Biochemist: The target is an HTH iclR-type domain-containing protein from Halalkalicoccus, and the binder is a nanobody. Residues are numbered sequentially along each chain, not by an antibody scheme. Which surface of the target does the nanobody cover?
Target sequence: MDPQTDRSRPVAPLPAELGSSGAKLVYLYLKVENEATIDELQASLGMRKVTLYPLLRTLTHTGLVEKVETRYVCRREHNT
Starting nanobody: QVQLQESGGGLVQPGGSLRLSCAASGFTVNSRHMRWYRQAPGEEREFVAFILRGSDVTNYADSVKGRFTISRDNGKNTLYLQMNSLKPEDTAVYFCVARLSRTTDSWGQGTQVTVSS

The predicted pose of the binder on its target:
Amino acid sequence: MDPQTDRSRPVAPLPAELGSSGAKLVYLYLKVENEATIDELQASLGMRKVTLYPLLRTLTHTGLVEKVETRYVCRREHNT
Amino acid sequence: QVQLQESGGGLVQPGGSLRLSCAASGFTVNSRHMRWYRQAPGEEREFVAFILRGSDVTNYADSVKGRFTISRDNGKNTLYLQMNSLKPEDTAVYFCVARLSRTTDSWGQGTQVTVSS
């Protein structure tokens, strides 16, 4: 009885634990662009900063995204 | 060079429908984040709709959700905005916008939509 998940091939699907469509949208944008500032996210996605900050906080708290100075960076699939 | 040309605007009664087109040249619409913006007289430009490059993932302003649909036809290299259940407050010049880089956009010249009895 070894129903193990396939751990040897990291796949970057949309994580199911993201609780809102806004967080999923922001995460997908960052996966495609690798990084963005909040101003770039606002300009591209049409989301106000008051909406973006909580979503980015959720993404960083879950470890999917990293804040580096003013940029939000999608965490690499091969974490080191 | 990158060019965007909107068409399909016009005068329509409240409750009516229009489909805006944005013909692109100099890039493929699927390779860029694409957006629609609008600007009413005396107001700032307002975000309307977004479609993520290389996918069907979209986002809409709350004021248009359920009424407007952004899409593209890669064979015609054209972006669309289907506008249903139009209201007088939808009256504006509508702009097609392509994301060229993280900080640079290309804008079309706009097409006028007027919703009036």

Structural biologist: It covers a mostly helical face with two characters. One part is greasy: the target's L25, L28, Y29, V32 and L45. The other is acidic: the target's E33 and E40. In the nanobody, F50 and L52 of CDR2 cover the greasy part, while R53 of CDR2 pairs with the target's E33. All of this is modelled: the structures and the outcomes come from a prediction program, and nobody has measured binding.

Biochemist: Start with CDR3. R99 hydrogen-bonds to the target's S44, and R102 packs against the target's E40. I'm curious whether R99Q+R102K leaves the target bound more firmly than the starting design does.

Structural biologist: Yes, more firmly, by prediction, and both mutations enter the working design. Q99 hydrogen-bonds to the target's Y29 as well as S44. K102 still packs on the target's E40 and adds a hydrogen bond to the backbone of E35, though it sits near the like-charged R71. The extra polar contacts probably help, but the two changes can't be credited separately.

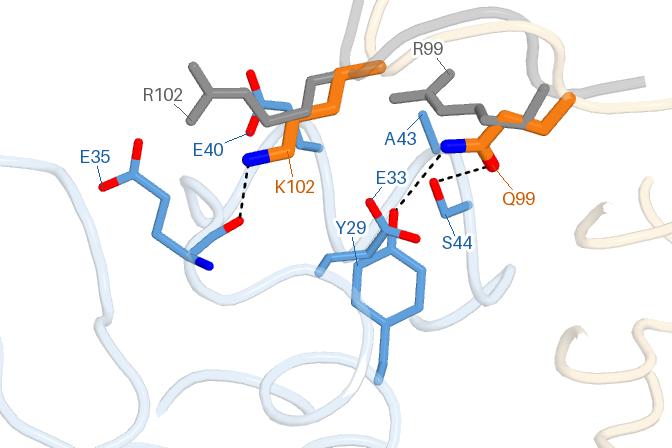
Close-up of R99Q+R102K, with the old side chains gray, the new ones orange and the target's residues, including Y29, E35, E40 and S44, blue. Throughout, dashed lines are the polar contacts of just the one model drawn; the text goes by what most predictions agree on, which may be fewer bonds.

Biochemist: Now CDR2. L52 packs on the target's L28, Y29 and V32; N59 touches L25 and hydrogen-bonds to the backbone of L45. What happens to binding when the binder carries L52I+N59M?

Structural biologist: Binding probably deteriorates, and by a wide margin. The model finds no pose it trusts, so there are no new contacts to read. One plausible factor is that methionine can't replace asparagine's side-chain hydrogen bond, but the pair doesn't show which mutation does the harm.

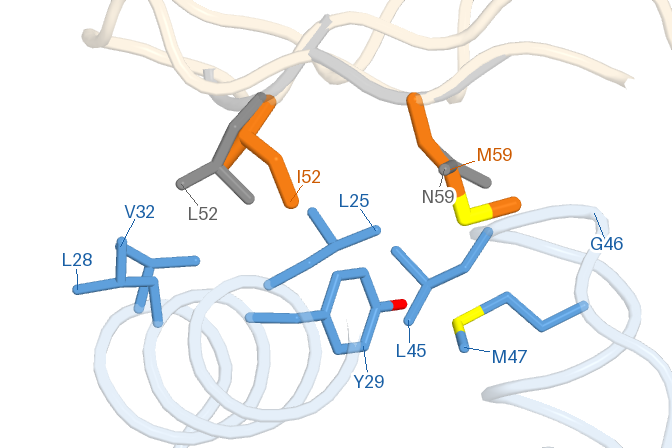
Close-up of L52I+N59M laid onto the earlier design's pose, with the target's L25, L28, Y29, V32 and L45 among the residues drawn.

Biochemist: F50, also in CDR2, packs on the target's L25, Y29, S44 and L45. K102 in CDR3 has the E35 and E40 contacts you described. What would you expect F50W+K102Y to do to the strength of binding?

Structural biologist: Weaken it severely, according to the prediction. Again no reliable pose emerges. Tyrosine gives up a positive charge beside the target's acids, and tryptophan may be too bulky for the spot F50 fills. Either could matter.

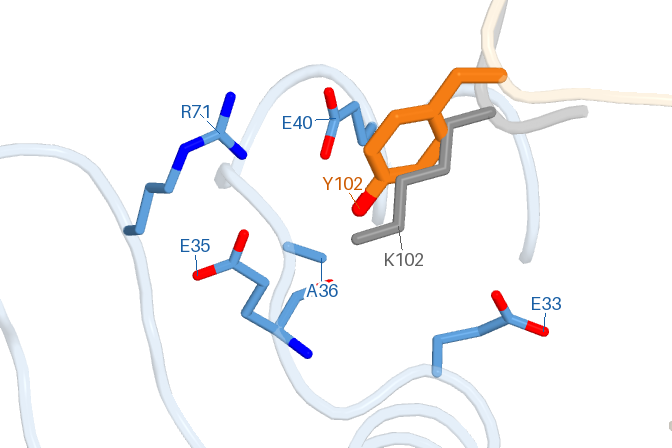
Close-up of K102Y laid onto the earlier design's pose, with the target's E33, E35, A36, E40 and R71 drawn.

Biochemist: In CDR1, H33 packs on the target's Y29 and E33 and hydrogen-bonds to E33. Is H33Q likely to be harmful to binding?

Structural biologist: Yes, likely harmful, though not drastically. Q33 keeps the hydrogen bond to the target's E33 and the packing on Y29, but no longer packs against E33. Losing the aromatic ring probably costs some contact surface.

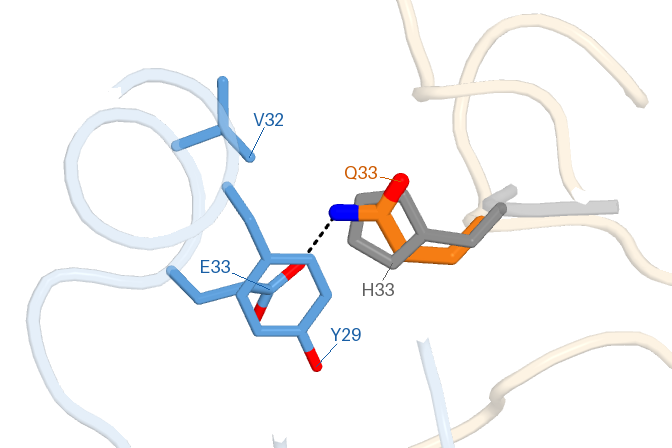
Close-up of H33Q, with the target's Y29, V32 and E33 drawn.

Biochemist: V57 in CDR2 touches only the target's L28. Does the V57Y candidate lose affinity for the target?

Structural biologist: No, it is predicted to gain affinity, and Y57 joins the working design. The tyrosine packs on the target's K24 as well as L28. A larger side chain likely covers more of the helix, and since this mutation is alone, the gain is its own.

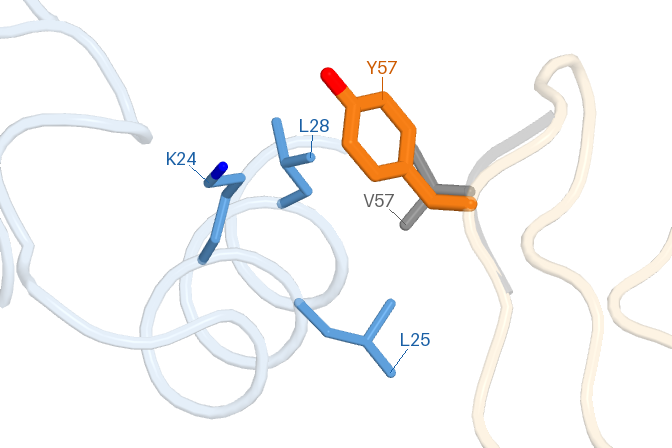
Close-up of V57Y, with the target's K24, L25 and L28 drawn.

Biochemist: In the working design, R35 of CDR1 packs on the target's S44, and L52 of CDR2 packs on L28 and Y29. Evaluate R35F+L52E: better binder, worse binder, or equivalent?

Structural biologist: A much worse binder, as predicted, with no dependable pose. Glutamate puts a charge against the target's greasy L28, which is a likely problem. How much R35F contributes is unknown.

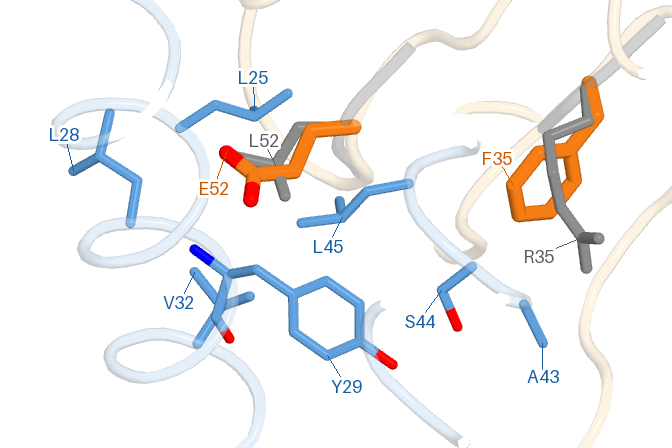
Close-up of R35F+L52E laid onto the earlier design's pose, with the target's L28, Y29, A43 and S44 among the residues drawn.

Biochemist: Two CDR2 positions next. F50 packs on the target's L25, S44 and L45; R53 hydrogen-bonds to the backbone of V32 and forms a salt bridge with E33. Does F50V+R53I hold the target more firmly than the working design?

Structural biologist: No, less firmly, the model predicts. V50 keeps only the target's L45, and I53 packs on R7 and V32 but has no charge to offer E33. K102 gains salt bridges to the target's E35 and E40, yet the candidate still ranks lower. Lost packing and a lost charge pair both fit, and this pair can't weigh them.

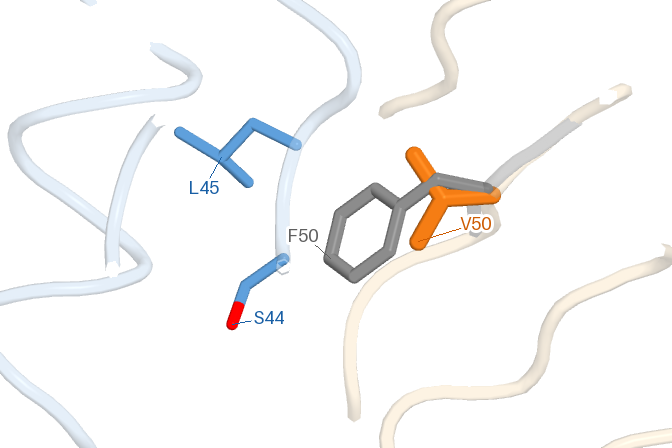
Close-up of F50V from the paired candidate, with the old binder laid onto the new pose and the target's S44 and L45 drawn.

Biochemist: Then take position 53 by itself. What happens to binding when R53, with its salt bridge to the target's E33, becomes phenylalanine, R53F?

Structural biologist: Binding probably deteriorates. F53 packs on the target's V32, but the salt bridge and the backbone hydrogen bond are gone. An uncharged ring can't pair with an acid, which likely explains the loss.

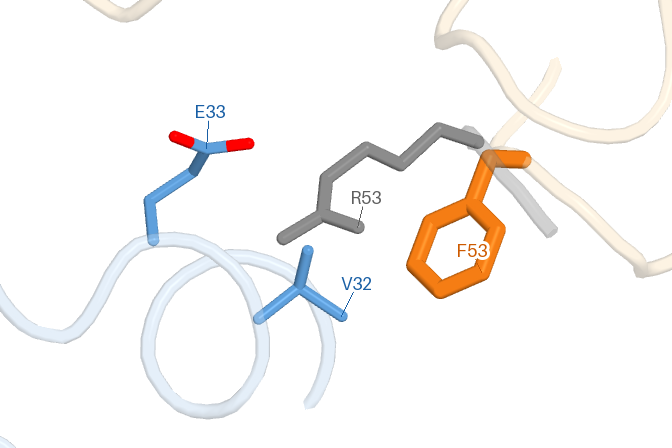
Close-up of R53F, with the target's V32 and E33 drawn.

Biochemist: F50 still packs on the target's L25, S44 and L45, and Y57 on K24 and L28. What would F50Q+Y57K do to the strength of binding?

Structural biologist: Probably weaken it greatly; the prediction yields no credible pose. Polar glutamine suits a greasy spot poorly, and lysine would bring a positive charge close to the target's K24. The two effects aren't separated.

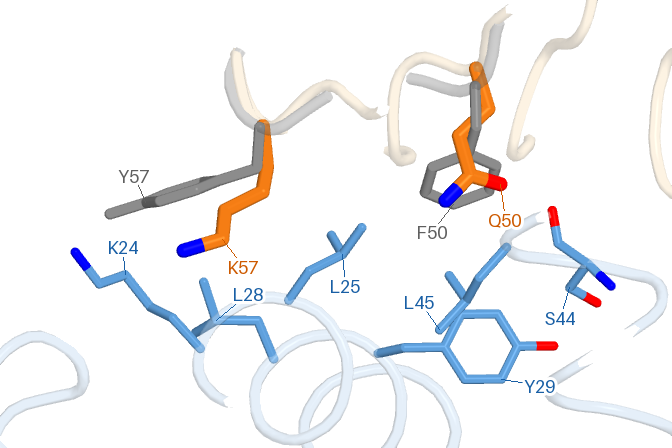
Close-up of F50Q+Y57K laid onto the earlier design's pose, with the target's K24, L25, L28 and L45 among the residues drawn.

Biochemist: F50V appeared earlier alongside R53I. Is F50V alone, giving up the ring that packs on the target's L25, S44 and L45, likely to be harmful?

Structural biologist: Yes, likely very harmful: the model can't settle on a pose. Valine is smaller and probably leaves the greasy patch underfilled. Oddly, the prediction is harsher here than for F50V+R53I, and the contacts don't explain why.

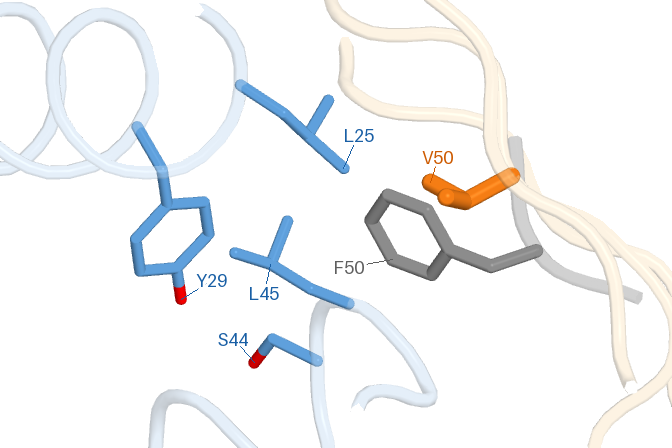
Close-up of F50V as a single mutation, with the target's L25, Y29, S44 and L45 drawn.

Biochemist: Consider F50R+L52Y, which changes both of the CDR2 residues that cover the target's greasy patch: F50 on L25, S44 and L45, and L52 on L28 and Y29. Does this candidate lose affinity?

Structural biologist: Yes, a large loss is predicted, again without a trustworthy pose. A charged arginine among the target's leucines is the likelier culprit, but L52Y can't be cleared.

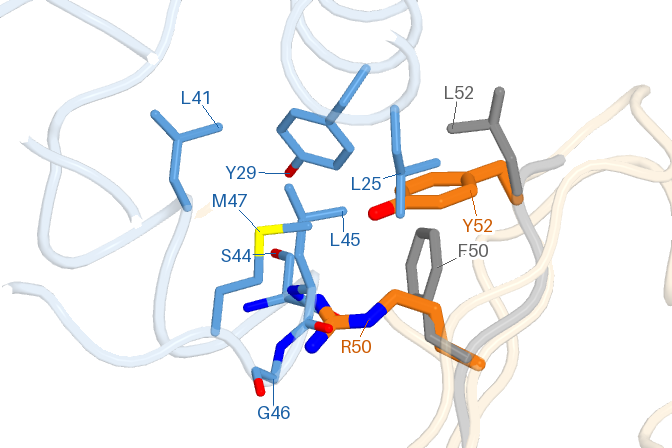
Close-up of F50R+L52Y laid onto the earlier design's pose, with the target's L25, Y29, S44 and L45 among the residues drawn.

Biochemist: R35 in CDR1 packs on the target's S44, and K102 in CDR3 packs on E33 and E40. Evaluate R35K+K102R, which swaps one basic residue for another at each position.

Structural biologist: A better binder, by prediction, so both mutations are carried forward. K35 packs on the target's S44 and hydrogen-bonds to the backbone of A43. R102 forms salt bridges with the target's E35 and E40, hydrogen-bonds to the backbone of E35, and packs on E33 and A36 too, despite R71 nearby. F50 also regains contact with the target's Y29. The stronger engagement of the acids probably helps, but the credit is shared.

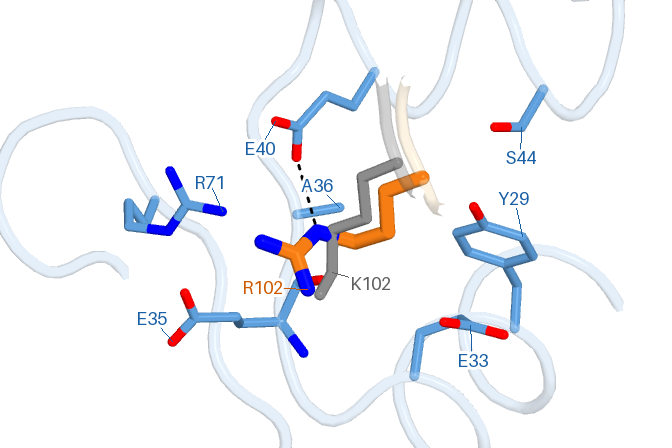
Close-up of K102R, with the target's E33, E35, A36, E40 and R71 among the residues drawn.

Biochemist: Q99 in CDR3 hydrogen-bonds to the target's Y29 and S44. Does Q99T bind more firmly than the working design?

Structural biologist: No, less firmly, the model suggests. T99 makes no lasting contact with the target, and F50 loses its packing on Y29. Threonine is shorter, so it probably can't reach what glutamine reaches.

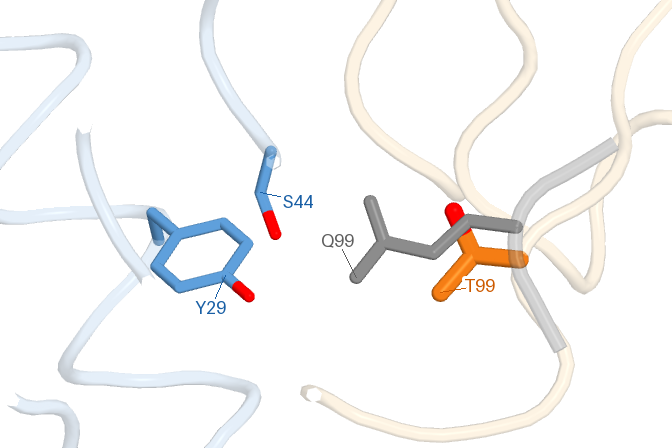
Close-up of Q99T, with the target's Y29 and S44 drawn.

Biochemist: F50 now packs on the target's L25, Y29, S44 and L45, while N59 hydrogen-bonds to the backbone of L45 and packs on M47. What happens to binding with F50I+N59S?

Structural biologist: Binding probably deteriorates badly. I50 only grazes the target's S44 and L45, and S59 touches L25 but loses the hydrogen bond to L45. Some contacts appear elsewhere, including H33 on the target's E33, without rescuing the ranking. The smaller side chains likely fill less of the surface.

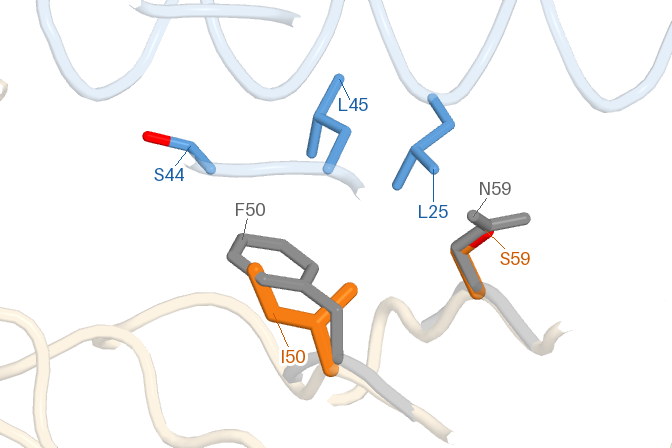
Close-up of F50I+N59S, with the old binder laid onto the new pose and the target's L25, S44 and L45 drawn.

Biochemist: T103 in CDR3 packs on the target's E40. What would you expect F50T+T103I to do, with F50 giving up the same four contacts?

Structural biologist: Weaken binding strongly, by prediction. I103 still packs on the target's E40, but T50 keeps only L45. A small, polar threonine is probably a poor filler for a greasy site, though T103I may add to the damage.

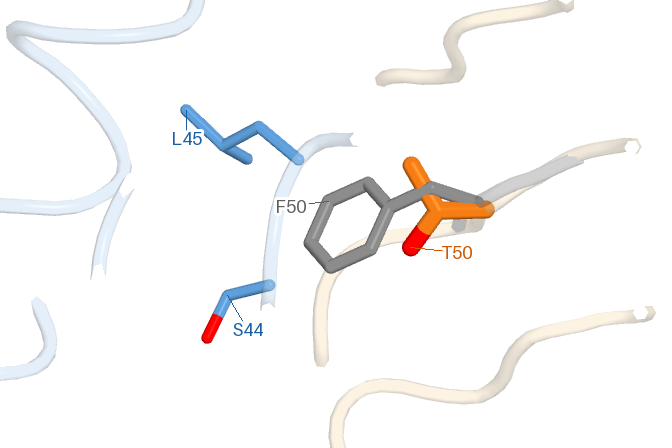
Close-up of F50T, with the old binder laid onto the new pose and the target's S44 and L45 drawn.

Biochemist: Last, F50L+N59F keeps both CDR2 positions greasy, at the price of N59's hydrogen bond to the target's L45 backbone. Is it likely to be harmful?

Structural biologist: Yes, likely very harmful. F59 packs on the target's K24, L25 and L28, but L50 hardly meets L25 and the whole pose shifts. K35 loses the target's A43 and S44, and F47 loses L45. Moving the ring from 50 to 59 apparently doesn't compensate, though the separate effects remain unknown.

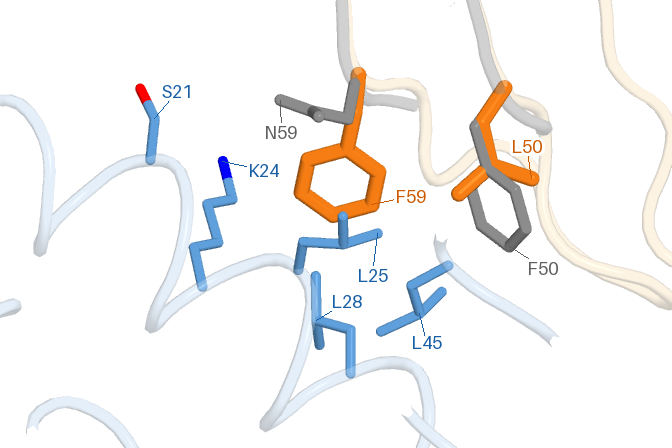
Close-up of F50L+N59F, with the old binder laid onto the new pose and the target's K24, L25, L28 and L45 among the residues drawn.

Biochemist: Which design stands as the overall best?

Structural biologist: The one with R35K+K102R added. It differs from the start by R35K, V57Y and R99Q, because position 102 went from arginine to lysine and back. It is predicted to bind far better than the starting nanobody.
Final nanobody: QVQLQESGGGLVQPGGSLRLSCAASGFTVNSRHMKWYRQAPGEEREFVAFILRGSDYTNYADSVKGRFTISRDNGKNTLYLQMNSLKPEDTAVYFCVAQLSRTTDSWGQGTQVTVSS

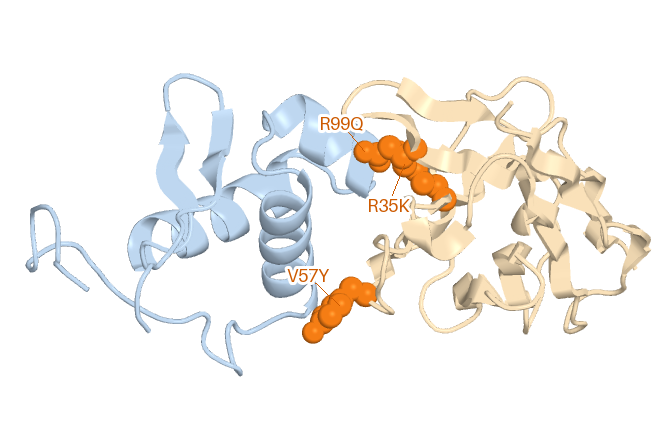
The whole final complex, with the target pale blue, the binder pale orange and the side chains that differ from the start shown as orange spheres.

Biochemist: So what does this target want from a binder?

Structural biologist: The predictions favor a phenylalanine at 50, against the target's L25, Y29, S44 and L45. Valine fails there alone, and every other replacement, even tryptophan or leucine, fails in company. Next to it, L52 is best kept, since isoleucine, glutamate and tyrosine all sit in failed pairs. The same caution protects N59, which holds the backbone of the target's L45.

At 57, a large aromatic tyrosine is favored over valine, for its reach across the target's K24 and L28. The acidic part calls for positive charge: R53 for the target's E33, and a long basic side chain at 102 for E35 and E40. H33 looks worth keeping as well.

Position 99 favors a polar side chain long enough to reach the target's Y29 and S44, so glutamine rather than threonine. At 35, lysine belongs to the best design, but its own share of the gain is unproven. What to avoid, then, is shrinking or charging the residue at 50, and removing the charge at 53.